Side-chain swaps in a minibinder against a DUF433 protein

The target sequence, from a bacterial DUF433 domain-containing protein: MRFNDECLTIERLVYRENESMKEQELLKRITFNPDIFSGKPIIRGHRIAVEHILGMLVAGDSIESLLDAYPYLEKEDILACLAYAHRMVAHERVEITV

The starting binder, 81 residues long: SKTIYEILSDLLDDFIRQVDEGETDEENLKKYIALIALVKVFFKDEDSDEAKDLKRKANKLWEKIKEKVPDNEFIKMIVNQ

Co-folded model of the target and the binder:
């Protein structure tokens, strides 16, 4: 139950920010290339990793400031990073409760 | 049943304990950063007491990470942005 409740809660937060797209569609923006950052998750083949975006959000950047700083990024790319973050957190709770 | 605030607060408390106990390998650090980012973005403009408490705990988690692993390259990259 704890896994399901927490997973649904975080999924609702992602959906709230992303009413125009489902989480699965957003996650298609996350790609992997072994020649870029040793295969870490990146955004649509660009040399910018999901962890870089998440780190900038932690450091105090807003979605708007990121879009201004990186003109090739779209709002949906930032939401894709948050969807990826949700999957990371949800999987941690599954391992704990099993 | 637990509210969204209670679920996120419990997760933050669990991650704070994990950092205090030295669970700071790369996989765990990425999960901690992910939760901090989620809280900061989703509750950015909410001023309820519950949201303020979540943001306070997210900031506490971030401060503990920086204290616990100041030499970690991923953490240094975030700090030096």
């Amino acid at each position: 139950m704890r896994f399901n409740d927490e997973c649904l809660t975080i999924e609702r937060l992602v959906y709230r920010e992303n009413e125009s797209m489902k989480e699965q569609e957003l996650l298609k923006r996350i790609t992997f290339n072994p020649d870029i950052f040793s295969g870490k998750p990146i955004i649509r083949g660009h040399r910018i990793a999901v962890e870089h975006i998440l780190g900038m959000l932690v450091a105090g950047d807003s979605i708007e400031s990121l879009l201004d700083a990186y003109p090739y990024l779209e709002k949906e790319d930032i939401l894709a990073c948050l969807a990826y973050a949700h999957r990371m957190v949800a999987h941690e709770r599954v391992e704990i409760t099993v | 049943s637990k509210t969204i605030y209670e679920i996120l607060s419990d997760l933050l408390d669990d991650f704070i304990r994990q950092v205090d106990e030295g669970e700071t390998d790369e996989e765990n650090l990425k999960k901690y950063i992910a939760l901090i980012a989620l809280v900061k973005v989703f509750f950015k403009d909410e001023d309820s007491d519950e949201a303020k408490d979540l943001k306070r705990k997210a900031n506490k988690l971030w401060e503990k990470i920086k204290e616990k692993v100041p030499d970690n390259e991923f953490i240094k990259m975030i700090v030096n942005q």

The site is largely helical and nonpolar. The binder's second helix lies across target Leu13, Leu54, Leu57, Val58, Leu82, Ala85, Met88 and Val89. Its first helix meets the target around Thr9 and Arg93, and its fourth sits by target Glu51, His52 and Gly55. All structures and outcomes here are computed predictions, untested by experiment. Each variant makes one swap in the incumbent, the best binder so far, and is compared with it.

Does Asp14 to Glu strengthen predicted binding? No, it stays about the same, and the starting design remains the incumbent. Asp14, in the binder's first helix, only grazes target Arg93. Glutamate carries the same charge one carbon farther out but finds no lasting partner.

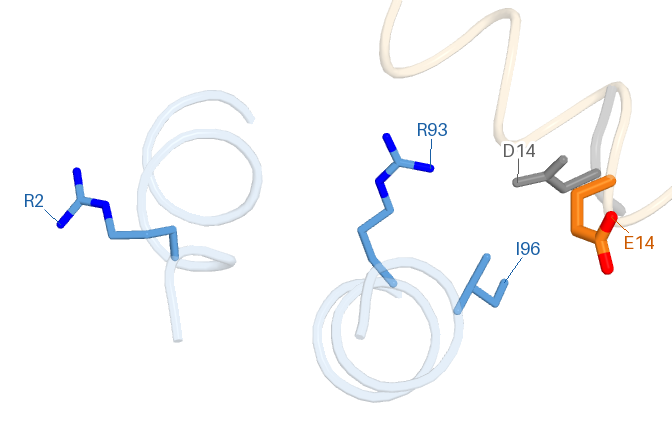
Binder Asp14 (gray) to Glu (orange), with target Arg2, Arg93 and Ile96 in blue. Here and below, any dashes link polar atoms that lie close in one sampled model; the description keeps to bonds found in a majority of the models.

Does Leu11 to His favour or disfavour binding? It is predicted to do neither, so leucine stays. This first-helix side chain rests against target Glu6 and Arg93. The more polar histidine ring keeps Arg93 and exchanges Glu6 for Val89, apparently an even trade.

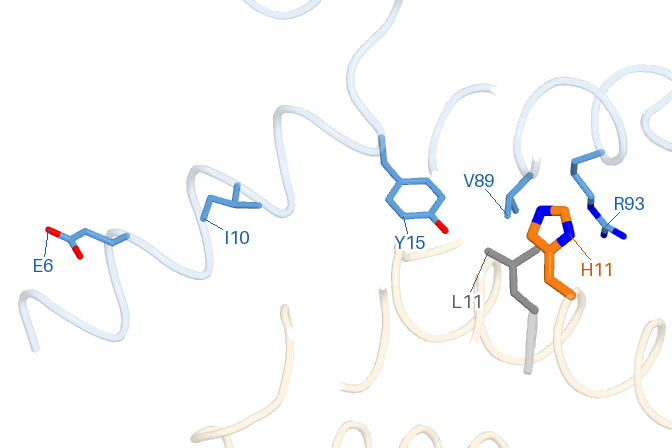
Leu11 to His, with target Glu6, Val89 and Arg93.

Is the Leu38 to Phe variant expected to be worth synthesizing for tighter binding? No, it is predicted to bind far worse and is dropped. Leu38, in the binder's second helix, nestles against target Leu82 and Ala85. With phenylalanine the binder cannot be placed reliably, which suggests that the rigid ring is too bulky for this spot.

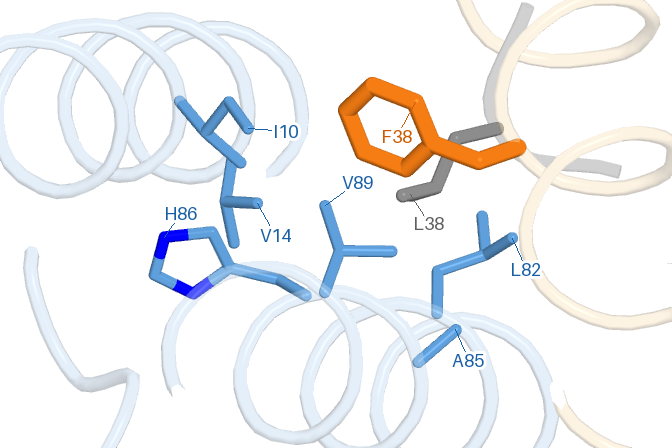
Leu38 to Phe, with target Ile10, Leu82, Ala85 and His86.

Would the Leu11 to Tyr variant be expected to bind less well than the incumbent? No, better binding is predicted, and it becomes the incumbent. Tyrosine leaves target Glu6 for Val89 while keeping Arg93. Elsewhere, binder Glu26 gains a salt bridge with target Lys40, and binder Lys40 stops leaning on target Val58. Histidine reaches the same two partners without benefit, so the larger tyrosine ring may cover them better.

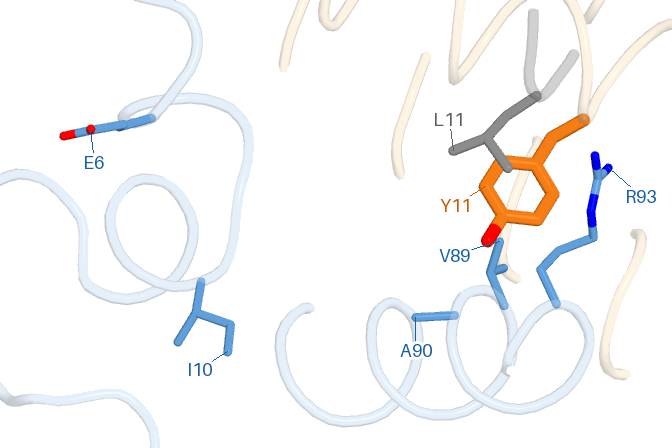
Leu11 to Tyr, with target Glu6, Val89 and Arg93.

Is Lys31 to Arg neutral for binding? No, it is predicted to be beneficial and is carried forward with Tyr11. In the second helix, lysine forms a salt bridge with target Glu92. Arginine instead lies against target Met88 and hydrogen bonds to the backbones of Met88 and Val89. Its branched tip can donate to several carbonyls at once, which plausibly outweighs the lost charge pair. Binder Ile4 also picks up target Ile10, while binder Glu26 loses its recent salt bridge.

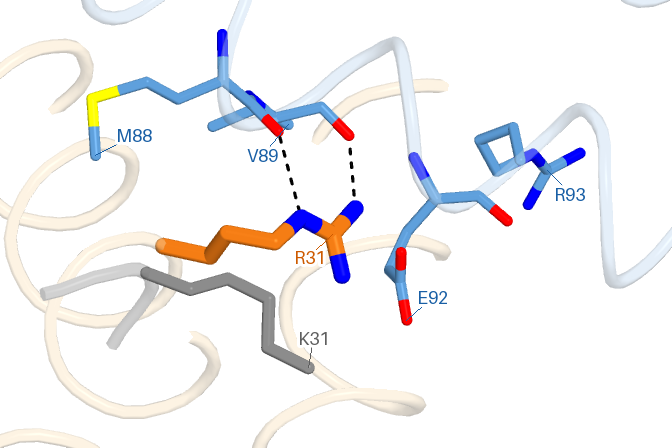
Lys31 to Arg, with target Met88, Val89 and Glu92.

Does Leu38 to Ile strengthen modelled binding? No, it is about the same, and leucine is retained. Isoleucine keeps target Ala85 but exchanges Leu82 for Ile10 and His86, and binder Phe15 gains target Val89. This spot seems to accept a reshaped side chain of equal size more readily than a larger ring.

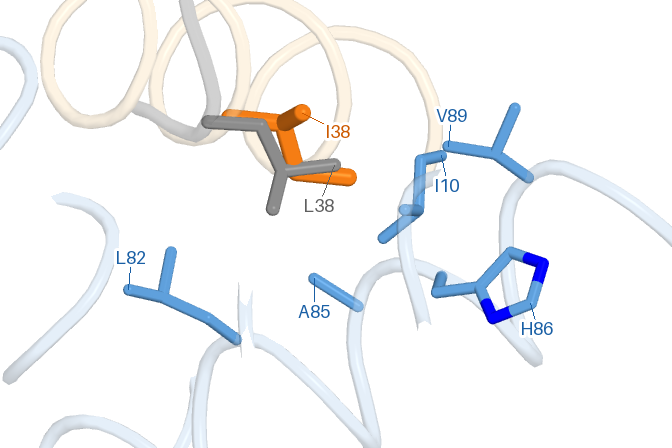
Leu38 to Ile, with target Ile10, Leu82, Ala85 and His86.

Does Tyr11 to Leu favour or disfavour binding? It is predicted to disfavour it, so tyrosine stays. Where the ring sits against target Val89, the restored leucine only brushes it, and binder Ile4 loses target Ile10. Tyrosine therefore appears to remain useful with Arg31 in the binder.

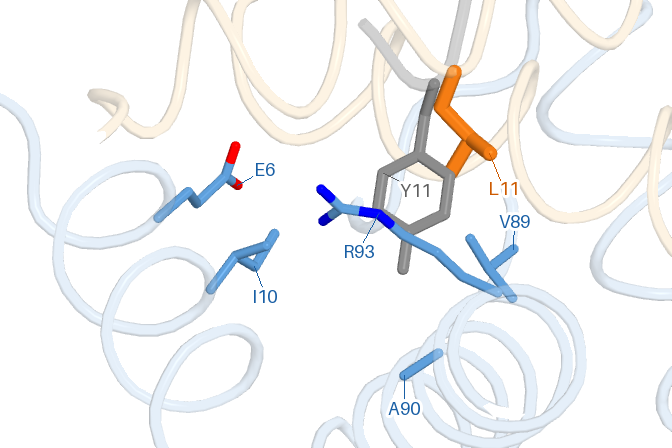
Tyr11 to Leu, with target Ile10, Val89 and Arg93.

Is the Ile4 to Glu variant expected to be worth making for tighter binding? No, far weaker binding is predicted, and the incumbent stands. Early in the first helix, isoleucine touches target Thr9, Ile10 and Leu13. Glutamate keeps Thr9 and forms a salt bridge with target Arg12, but the binder shifts, and its Phe43, Phe74 and Met77 lose target Leu13, Glu51 and His52, respectively. A new charge pair seems poor compensation for nonpolar packing here.

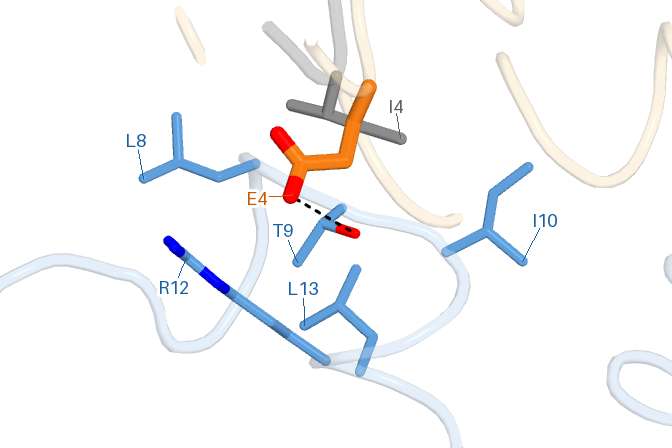
Ile4 to Glu, with target Thr9, Ile10, Arg12 and Leu13.

Would one expect the Ile33 to Phe variant to bind less well? Yes, much weaker binding is predicted, and the swap is discarded. Isoleucine in the second helix rests on target Leu54, whereas phenylalanine leaves no dependable arrangement of the complex. Both are nonpolar, so size or shape is the likely difficulty.

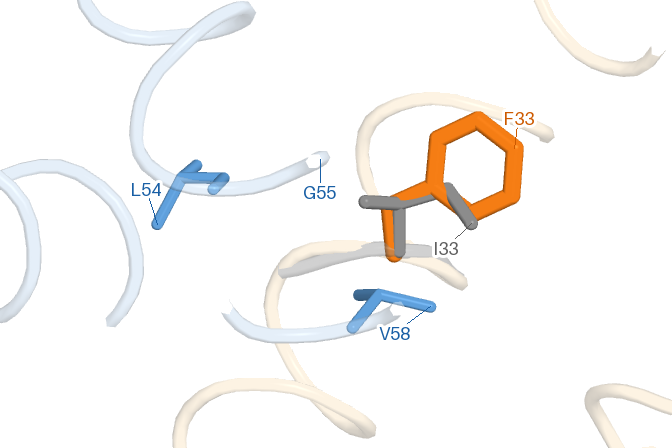
Ile33 to Phe, with target Leu54, Gly55 and Val58.

Is Ile7 to Glu a neutral change? No, it improves predicted binding and joins the incumbent. This first-helix isoleucine only skims target Glu6 and Thr9, and glutamate has no persistent target partner. The gains appear elsewhere: binder Ile4 forms a backbone-to-backbone hydrogen bond with target Leu8, and binder Leu38 reaches target Ile10. A water-loving side chain may let this stretch of the target settle differently, though its own contacts do not explain the result.

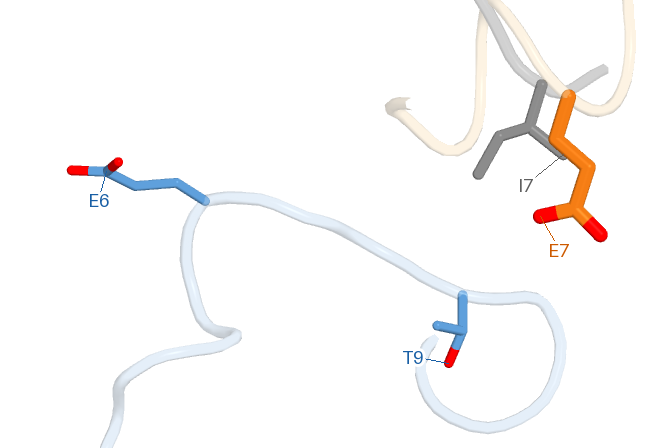
Ile7 to Glu, with target Glu6 and Thr9.

Does Ile4 to Glu strengthen modelled binding now that the binder carries Glu7? No, predicted binding gets far weaker, and isoleucine stays. Glutamate touches target Thr9 and Leu13 and makes a backbone hydrogen bond to Thr9, but gives up target Leu8 and Ile10. The binder moves, its Glu7 bonding to the backbone of target Thr9 and its Ile78 leaving target Gly55, Val58 and Ala59. In both backgrounds, this swap disturbs contacts as far away as the fourth helix.

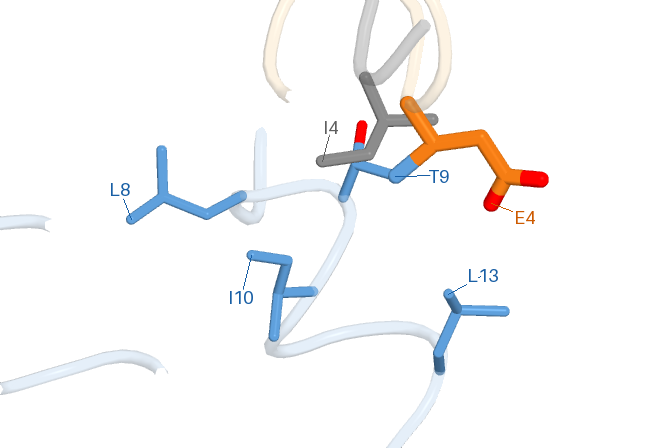
Ile4 to Glu, with target Leu8, Thr9, Ile10 and Leu13.

Is Phe42 to Val favourable or unfavourable for binding? By prediction it is neither, and phenylalanine is kept. Late in the second helix, it contacts target Leu13, Val14, Glu17 and Leu82, with a backbone hydrogen bond to Arg16. Valine touches only target Ile10. Binder Ile4 lets go of target Leu8 and Thr9, while binder Ile4 and Leu8 both gain target Tyr15. This repacking may offset the loss of the ring.

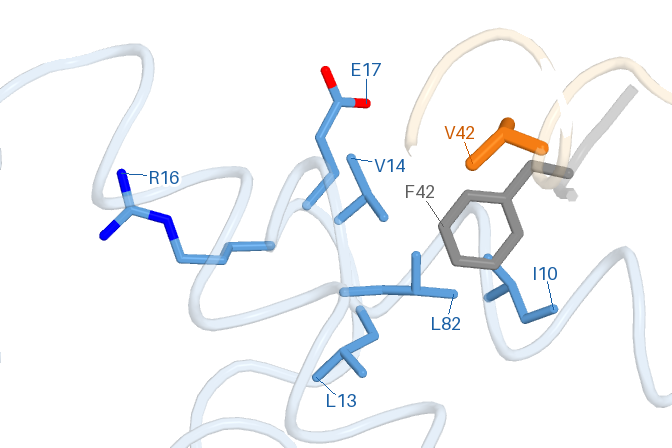
Phe42 to Val, with target Ile10, Leu13, Val14, Glu17 and Leu82.

Is the Asp45 to Asn variant predicted to be worth synthesizing for tighter binding? No, it is expected to bind far worse and is set aside. Neither residue in this binder loop holds on to the target. Binder Met77 loses target His52 as binder Phe74 gains it, and binder Ile78 loses target Val58 and Ala59. The contacts do not reveal why removing this charge has such distant effects.

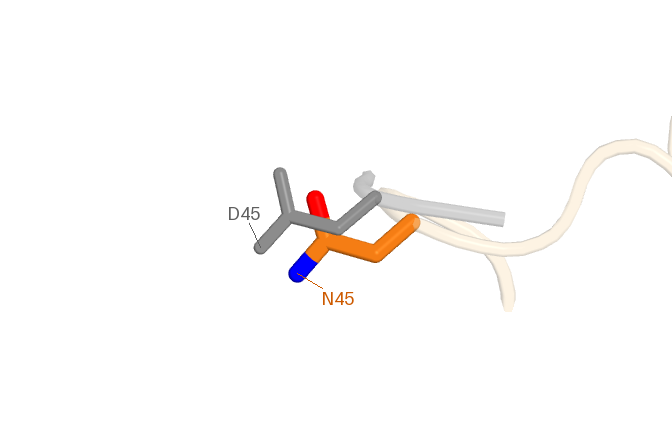
Asp45 to Asn, with no target residue near enough to draw.

Would the Ile16 to Met variant be expected to bind less well? No, comparable binding is predicted, and the incumbent is unchanged. Neither nonpolar side chain engages the target from this first-helix position, which fits the lack of effect.

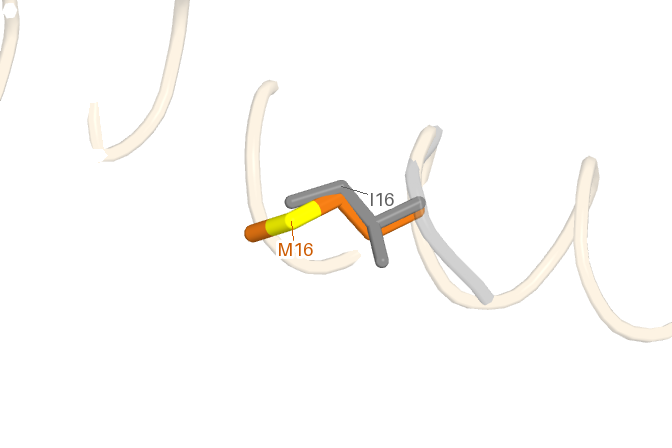
Ile16 to Met, with no target residue close enough to show.

Is Phe74 to Tyr neutral as far as binding goes? Yes, it is predicted to be neutral and is not adopted. Both rings lie against target Glu51 from the fourth helix, and tyrosine adds a hydrogen bond to that residue's backbone. The bond may merely repay the cost of taking the hydroxyl out of water.

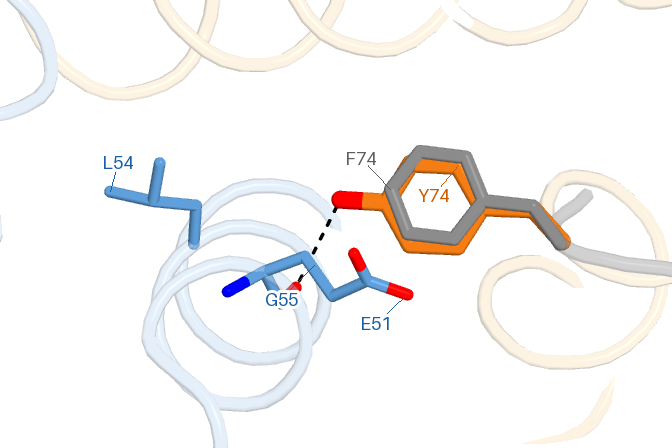
Phe74 to Tyr, with target Glu51, Leu54 and Gly55.

Does Glu46 to Asp strengthen computed binding? No, it stays about level, so glutamate remains. In this binder loop it has no regular partner, whereas the shorter aspartate hydrogen bonds to the backbone of target Phe3. Binder Glu26 regains its salt bridge with target Lys40, but binder Ile4 loses its backbone bond with target Leu8. These changes may cancel.

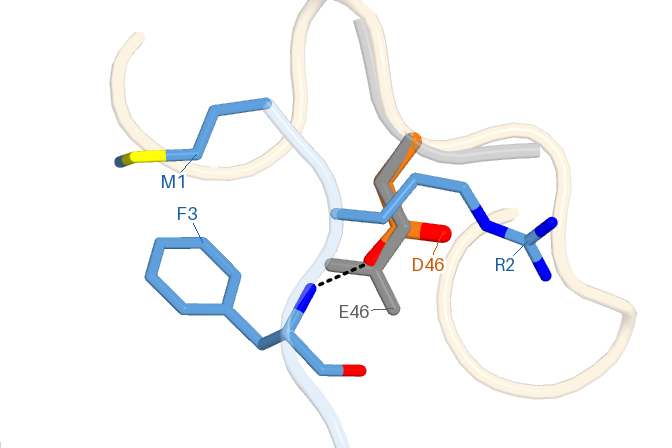
Glu46 to Asp, with target Met1, Arg2 and Phe3.

Does Ile78 to Lys favour or disfavour binding? It disfavours predicted binding and is left out. From the fourth helix, isoleucine covers target Gly55, Val58 and Ala59. Lysine only glances off target Met56, the binder shifts, and its Phe74 loses target Glu51. That small nonpolar patch probably offers little to a charged side chain.

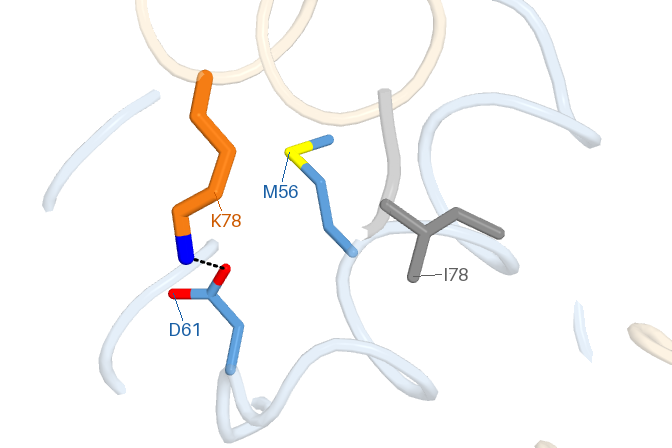
Ile78 to Lys, with the old binder laid onto the new pose and target Met56 and Asp61 drawn.

Is the Ile4 to Met variant expected to be worth making for tighter binding? No, it is predicted to bind far worse and is not kept. Methionine meets target Tyr15 in place of Leu8, Thr9 and Ile10, and the backbone bond disappears. As the binder moves, its Leu8 and Leu38 lose target Ile10 and its Phe42 loses target Glu17, despite new contacts with target His52, Met56 and His86. Since both glutamate and nonpolar methionine fare badly, isoleucine's compact, branched shape probably matters.

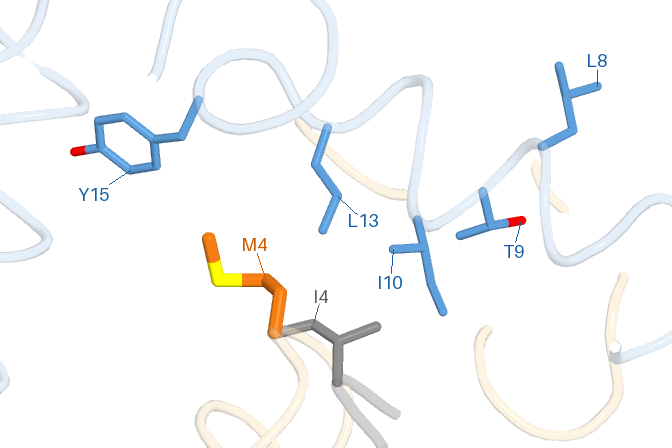
Ile4 to Met, with target Leu8, Thr9, Ile10 and Tyr15.

The best design overall combines Ile7 to Glu, Leu11 to Tyr and Lys31 to Arg, and is predicted to bind far better than the start, with a confidently modelled interface. Its sequence: SKTIYEELSDYLDDFIRQVDEGETDEENLKRYIALIALVKVFFKDEDSDEAKDLKRKANKLWEKIKEKVPDNEFIKMIVNQ

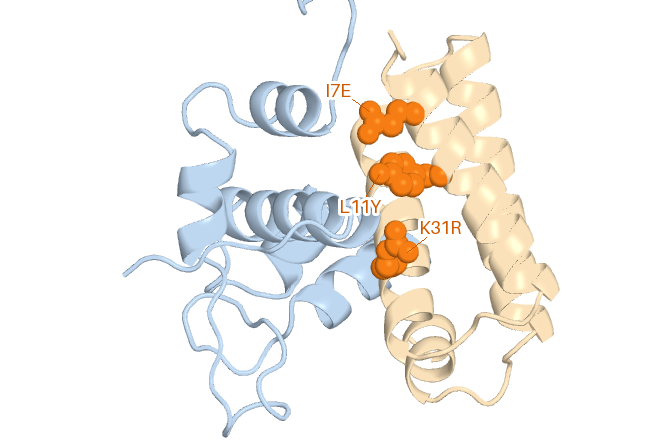
The whole final complex, with the target pale blue, the binder pale orange and the side chains that differ from the start as orange spheres.

The predictions favour a binder whose second helix presents medium-sized aliphatic side chains: Ile33 against target Leu54, and leucine or isoleucine at 38 against target Ala85. On either side, they favour binder Ile4 against target Leu8, Thr9 and Ile10, and binder Ile78 over target Gly55, Val58 and Ala59. Around target Met88 and Val89, they prefer binder Tyr11 for packing and Arg31 for hydrogen bonds to the backbone. Binder positions 7 and 45 do better with Glu and Asp than with Ile and Asn, respectively, despite lacking steady target contacts.

Binder positions 14, 16, 42, 46 and 74 tolerate the one alternative tried at each, without predicted gain. The swaps to avoid in the binder are phenylalanine at 33 or 38, glutamate or methionine at 4, lysine at 78 and asparagine at 45.